# Substitutions in a minibinder against a class I SAM-dependent DNA methyltransferase

The target was a class I SAM-dependent DNA methyltransferase from Gammaproteobacteria.

Target sequence: MTTPTDIAAFIAFWRDSSLKERSGAQGHFIALCRLPRIASPTEADPHGDWFTFKKGAKKTGGGDGWADAWRRHCFAWEYKGKHRDLNTALRQLQQYALELENPPLFIVSDLETIEIHTNFYNTVNVFHRLTLDDLTDSAQSNLLKWAFLEPDRLQPARMSSIVKPFLDNLQIFN

Starting binder sequence: SERARRLRADIEGLEVIRAQARRLLRDVRRSAGPDSREARERERQLEEFIRRVEAALRELEAQLAQ

The two are predicted to dock like this:
């Protein structure tokens, strides 16, 4: 169980941090895992089969890979620096959706803000934006917990016959 | 009522679509070179699409208010 003290410590550290994306991303991710008491990728999956950092780095010729963190059936996750556009991170994850096994969530972060974007079949995708302060609200912090443990809880309503044509048209622009 | 629940769900779905279209429009405007004809056409198409979504939202909201 995550305590208010653990959340407050996380917020204080990451609000004041001057760490750059490359230096802070794994530490940030590991710290987030500890809030809902989830084992880190190395602890949970030492062989990197279903929960790993740097998914796809070898396959992309030693570049950034497909995602900074990946959890099978849950999410692909990409970090950018605090002044960088999170839409670029989202587009990178979407570009590699097939290689990432079509995760139900695409998550992007600049170490202070976390955006959880849904990617469920036959639904209208939504996103949730969490700031550091939002983590003190249990409804908001539960979204992050479910991303790790029960991503299906974030599934939006299924499309109706009224909504579906608009979603289909929107997808032409991708 | 069931009708009201369906209308609210449709409104929510269209609101999400509008937000995503607006995000795409911002991306096109930020990343496009000033001479890109393709980017200007995509921008125009997204603006028209957003207007259609907004019209559908107004119609559904009026139905819910009945």

All structures and binding effects described here were computed, not measured in a laboratory.

## Mutant 1

Glutamate in place of Ala21 and proline in place of Arg23, applied to the starting binder, yielded a far looser predicted binder, with no reliable pose. Ala21 had only grazed target Leu170, and Arg23 had lacked a stable contact. Proline may have disrupted the first helix, and the starting binder remained the template.

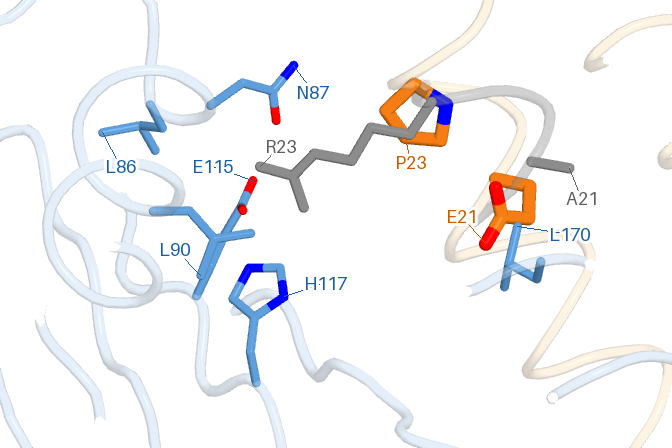
Glu21 and Pro23 overlaid on the template pose near target Leu86, His117 and Leu170 (old side chains gray, new orange, target residues blue). Only one of the repeated predictions is pictured each time, with dashes for its possible hydrogen bonds; the text goes by what most predictions agree on, which may be fewer bonds.

## Mutant 2

With tyrosine in place of both Asp10 and Gln45, predicted binding was severely impaired, and the binder could not be placed reliably. Asp10 had hydrogen-bonded to target Ser160, and Gln45 had rested against Phe173. Either site may have lacked room for a ring.

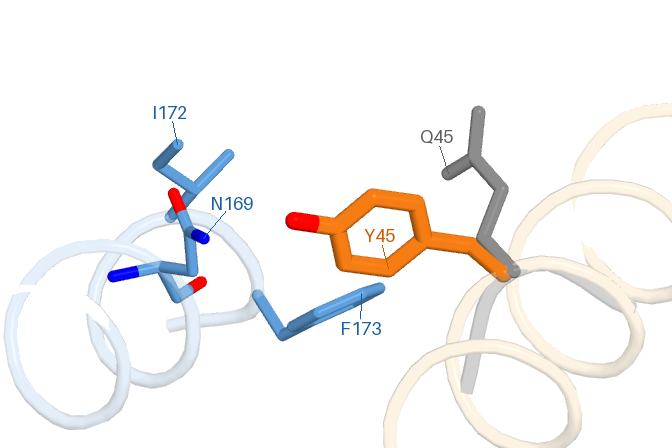
Tyr45 overlaid on the template pose near target Asn169, Ile172 and Phe173.

## Mutant 3

For tyrosine in place of Gly13 and phenylalanine in place of Leu14, predicted binding was much higher. Where glycine had scarcely reached the target, Tyr13 hydrogen-bonded to His128 and packed against Trp146, Leu154, Met159 and Val163, apparently filling a vacant hydrophobic pocket. Phe14 kept leucine's contacts with target Val163 and Phe166 and added Ile162. The pose shifted, pairing binder Glu12 with target Arg153 in a salt bridge and bringing binder Val16 against Leu143 and Trp146. This mutant became the template.

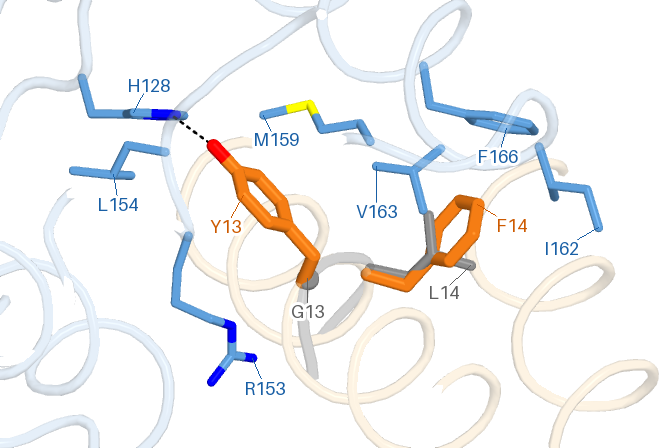
Tyr13 and Phe14 near target His128, Met159 and Phe166, with the old binder overlaid on the new pose.

## Mutant 4

Bearing tyrosine in place of Phe14 and phenylalanine in place of Gln20, the binder was predicted to bind far less strongly and had no dependable pose. Phenylalanine could not replace the hydrogen bonds from Gln20 to target Gln140 and the Arg129 backbone. Tyr14 also brought a hydroxyl to a nonpolar patch, so either change could have been responsible.

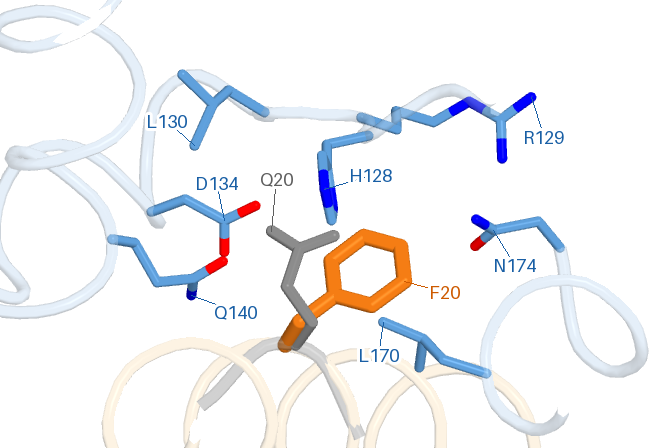
Phe20 overlaid on the template pose near target Arg129, Gln140 and Leu170.

## Mutant 5

The binder bearing glycine in place of Ala19 and glutamine in place of Arg23 greatly underperformed the template in the prediction, leaving its position uncertain. Ala19 had packed against target Gln140, while Arg23 had formed a salt bridge with Asp134 and a hydrogen bond to the Arg129 backbone. Glutamine removed the charge, and glycine may have loosened the helix.

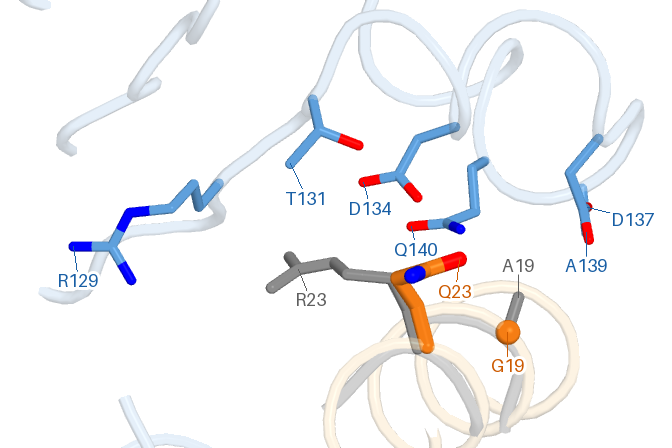
Gly19 and Gln23 overlaid on the template pose near target Arg129, Asp134 and Gln140.

## Mutant 6

Histidine in place of Tyr13 and asparagine in place of Arg26 yielded a much looser predicted binder without a credible pose. Arg26 had made no lasting contact, so the likelier cause was a smaller, more polar ring in the pocket around target Trp146 and Met159.

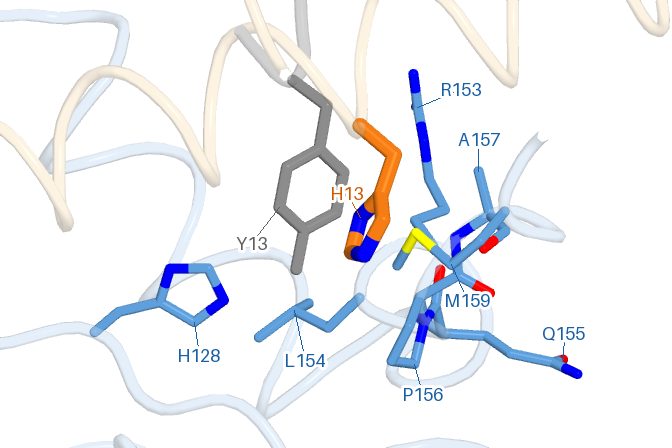
Histidine in place of Tyr13, near target His128, Leu154 and Met159.

## Mutant 7

With histidine in place of Glu15 and isoleucine in place of Leu46, modelled binding was essentially unchanged. Position 15 still only brushed target Ala139, and Ile46 met Phe173 as leucine had, suggesting that either aliphatic side chain sufficed. The template was retained.

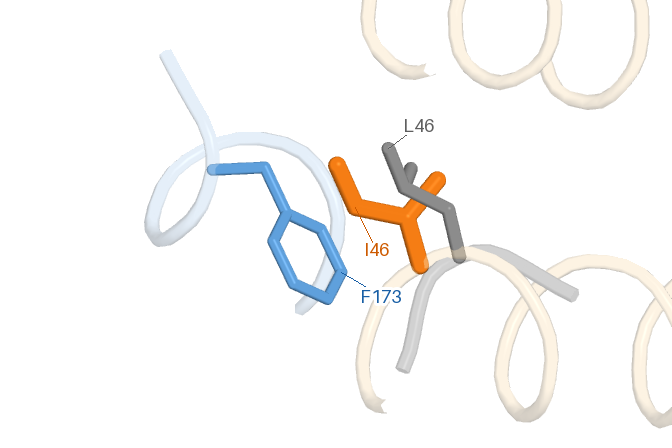
Isoleucine in place of Leu46, beside target Phe173.

## Mutant 8

For arginine in place of Ala9 and tyrosine in place of Leu24, predicted binding was higher. Arg9 packed against target Arg153, which alanine had hardly reached, despite their like charges. Tyr24 kept leucine's contact with Phe173, reached Leu170 and hydrogen-bonded to Asn174. Binder Tyr13 moved its hydrogen bond from His128 to the Arg153 backbone. The added packing plausibly explained the gain, and both substitutions entered the template.

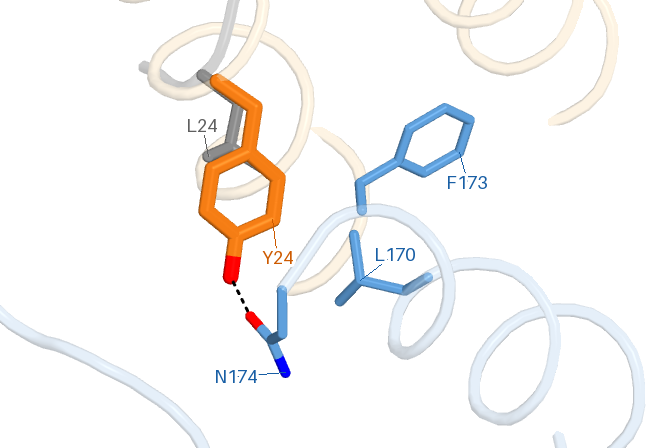
Tyrosine in place of Leu24, near target Leu170, Phe173 and Asn174.

## Mutant 9

Bearing arginine in place of Ala21 and phenylalanine in place of Arg52, the binder was expected to bind far less strongly. Arg21 only skimmed the target, and Phe52 lay against Phe166 as arginine had. Binder Tyr13 lost its Trp146 contact and its hydrogen bond to the Arg153 backbone, hinting at an indirect disturbance of the pocket.

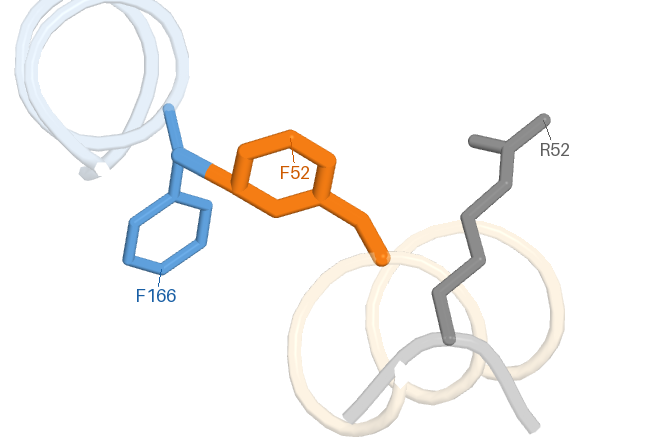
Phenylalanine in place of Arg52, beside target Phe166.

## Mutant 10

The binder bearing leucine in place of Phe14 and methionine in place of Tyr24 outperformed the template in the prediction. Leu14 gave up target Ile162 but kept Val163 and Phe166, so a ring was not required there. Flexible Met24 packed against Leu170, Phe173 and Asn174 without tyrosine's hydrogen bond. Binder Tyr13 regained Leu154 and its hydrogen bond to His128, suggesting a better seat in the pocket. This mutant became the template.

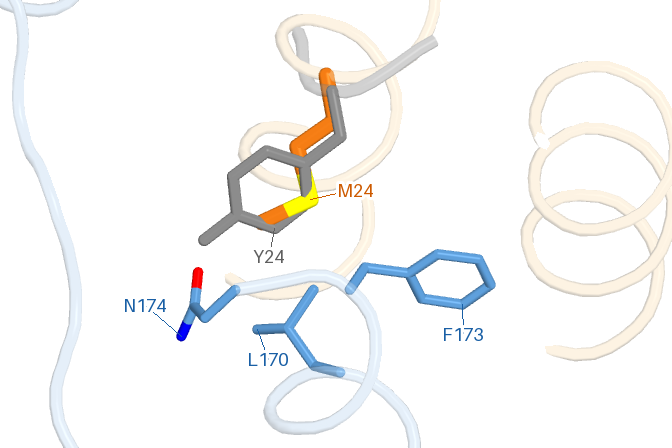
Methionine in place of Tyr24, near target Leu170, Phe173 and Asn174.

## Mutant 11

Phenylalanine in place of Arg9 and lysine in place of Ala21 yielded a far looser predicted binder. Phe9 kept the contact with target Arg153, and Lys21 reached Phe173 and hydrogen-bonded to Asn174. However, binder Ile17 lost Phe166 and Leu167, and Gln20 lost its hydrogen bond to Gln140. These central losses probably outweighed the peripheral gains.

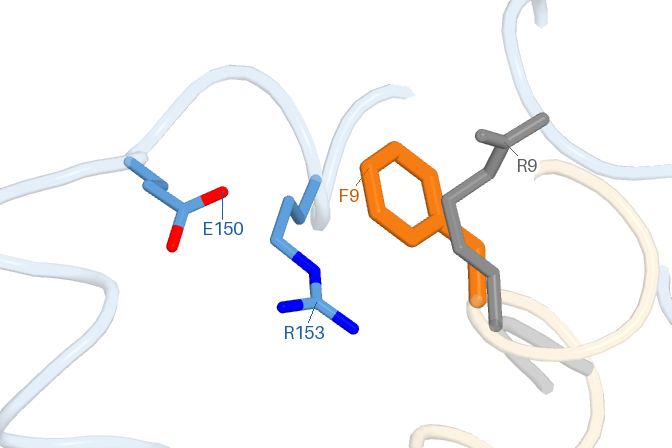
Phenylalanine in place of Arg9, near target Glu150 and Arg153.

## Mutant 12

With serine in place of Ala19 and histidine in place of Arg42, computed binding was impaired. Ser19 added a hydrogen bond to target Asp137. His42 still touched Phe173 but lacked arginine's hydrogen bond to its backbone, a loss the serine may not have offset.

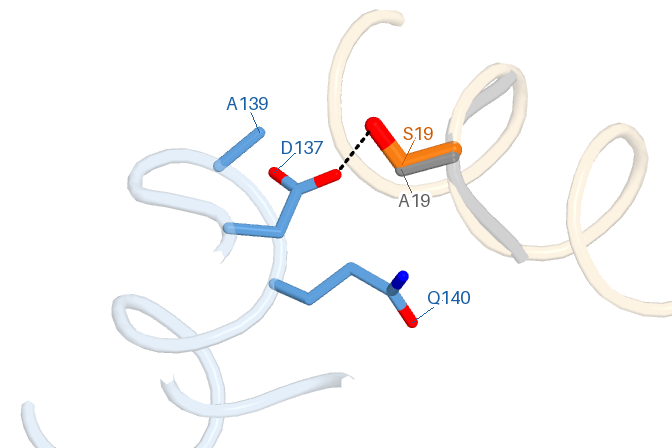
Serine in place of Ala19, near target Asp137, Ala139 and Gln140.

## Mutant 13

For asparagine in place of Arg9 and serine in place of Gln45, predicted binding was about steady. The shorter side chains still reached target Arg153 and Phe173, respectively, suggesting that neither site demanded length. The template was kept.

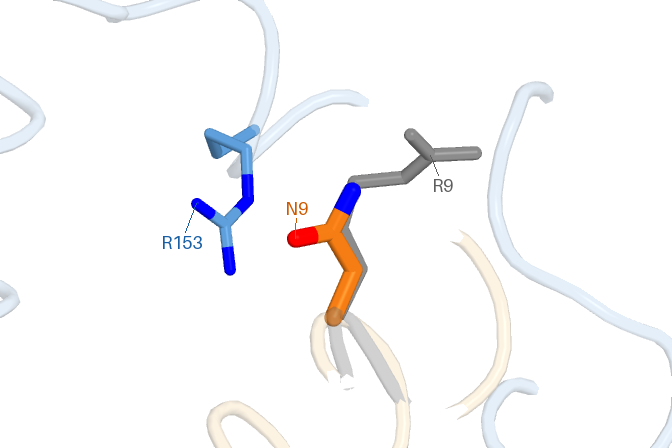
Asparagine in place of Arg9, beside target Arg153.

## Mutant 14

Bearing phenylalanine in place of Leu14 and proline in place of Arg52, the binder was predicted to bind less strongly. Phe14 again reached target Ile162, and Pro52 still touched Phe166, but binder Ala56 lost that ring. Proline may have distorted the second helix, although the earlier gain on restoring Leu14 also left phenylalanine under suspicion.

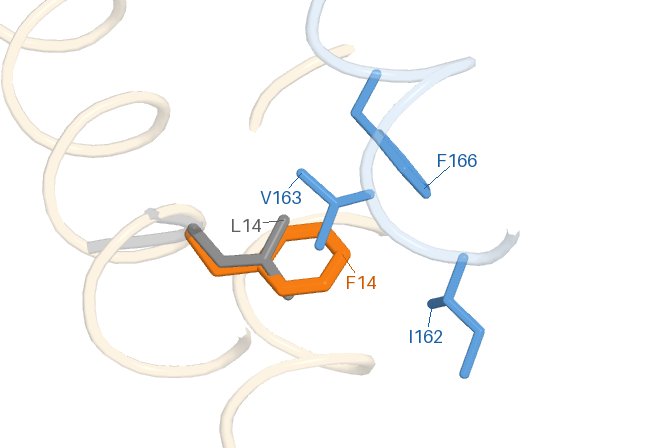
Phenylalanine in place of Leu14, near target Ile162, Val163 and Phe166.

## Mutant 15

The binder bearing isoleucine in place of Ala19 and methionine in place of Gln20 fell far short of the template in the prediction and had no trustworthy pose. Like phenylalanine before it, methionine could not reproduce the hydrogen bonds to target Arg129 and Gln140. Branched Ile19 may also have crowded Gln140.

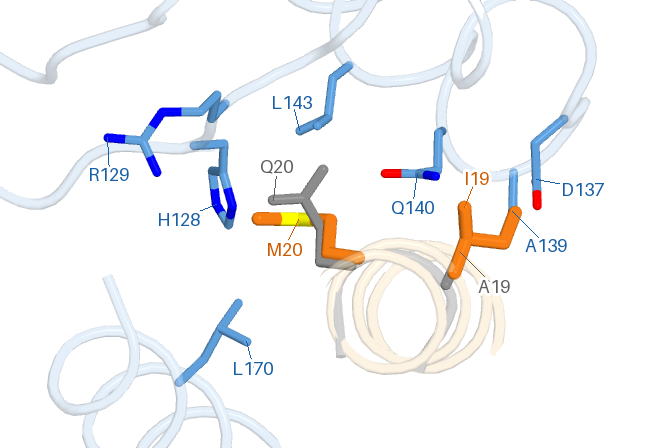
Ile19 and Met20 overlaid on the template pose near target Arg129, Gln140 and Leu143.

## Mutant 16

Lysine in place of Ala21 and isoleucine in place of Ala56 yielded a looser predicted binder. Lys21 hydrogen-bonded to target Asn174 and the Phe173 backbone, and Ile56 added Ile162 to alanine's contact with Phe166. Yet binder Leu14 and Ile17 both lost Phe166, and Tyr13 lost its hydrogen bond to His128. The added bulk may have displaced the first helix.

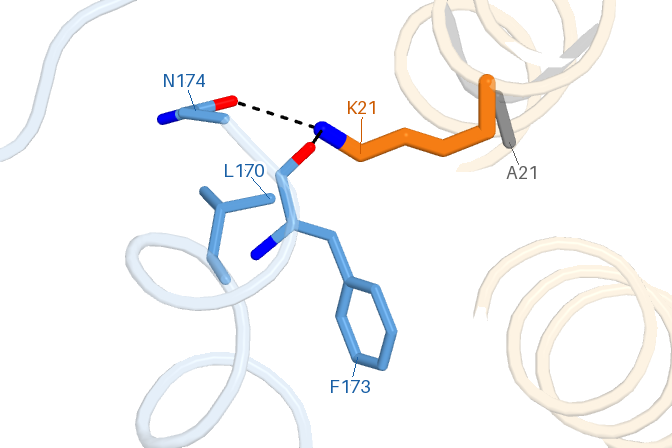
Lysine in place of Ala21, near target Leu170, Phe173 and Asn174.

## Final design and target preferences

Mutant 10 was the best design, with far stronger predicted binding than the starting binder. It differed from the start by Arg9, Tyr13 and Met24.

Final sequence: SERARRLRRDIEYLEVIRAQARRMLRDVRRSAGPDSREARERERQLEEFIRRVEAALRELEAQLAQ

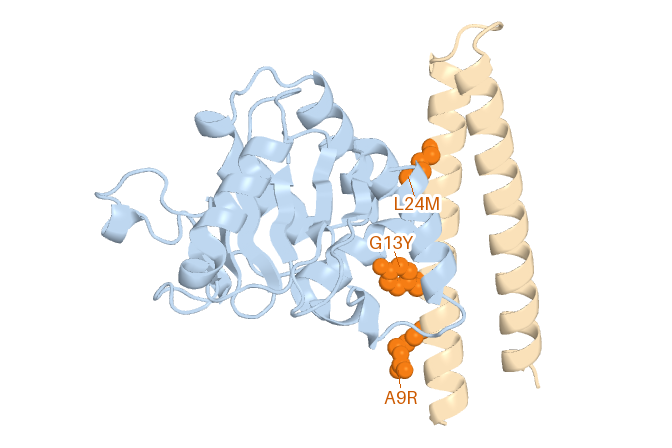
The final complex, with the target pale blue, the binder pale orange and side chains differing from the start as orange spheres.

Because substitutions came in pairs, preferences at single positions remained inferences. The predictions favored tyrosine at binder position 13, filling the pocket formed by target His128, Trp146, Leu154, Met159 and Val163. They also favored hydrophobic coverage of the target helix bearing Phe166, Leu170 and Phe173, supplied by binder Leu14, Ile17, Met24, Leu46, Phe49 and Val53.

The favored polar contacts joined binder Asp10 to target Ser160, Glu12 to Arg153, Gln20 to Arg129 and Gln140, Arg23 to Asp134, and Arg42 to the Phe173 backbone. Binder positions 9, 15, 45 and 46 tolerated some variation. The predictions argued against helical prolines, nonpolar replacements for Gln20, any tested replacement for Ala19, and long or charged side chains in place of Ala21.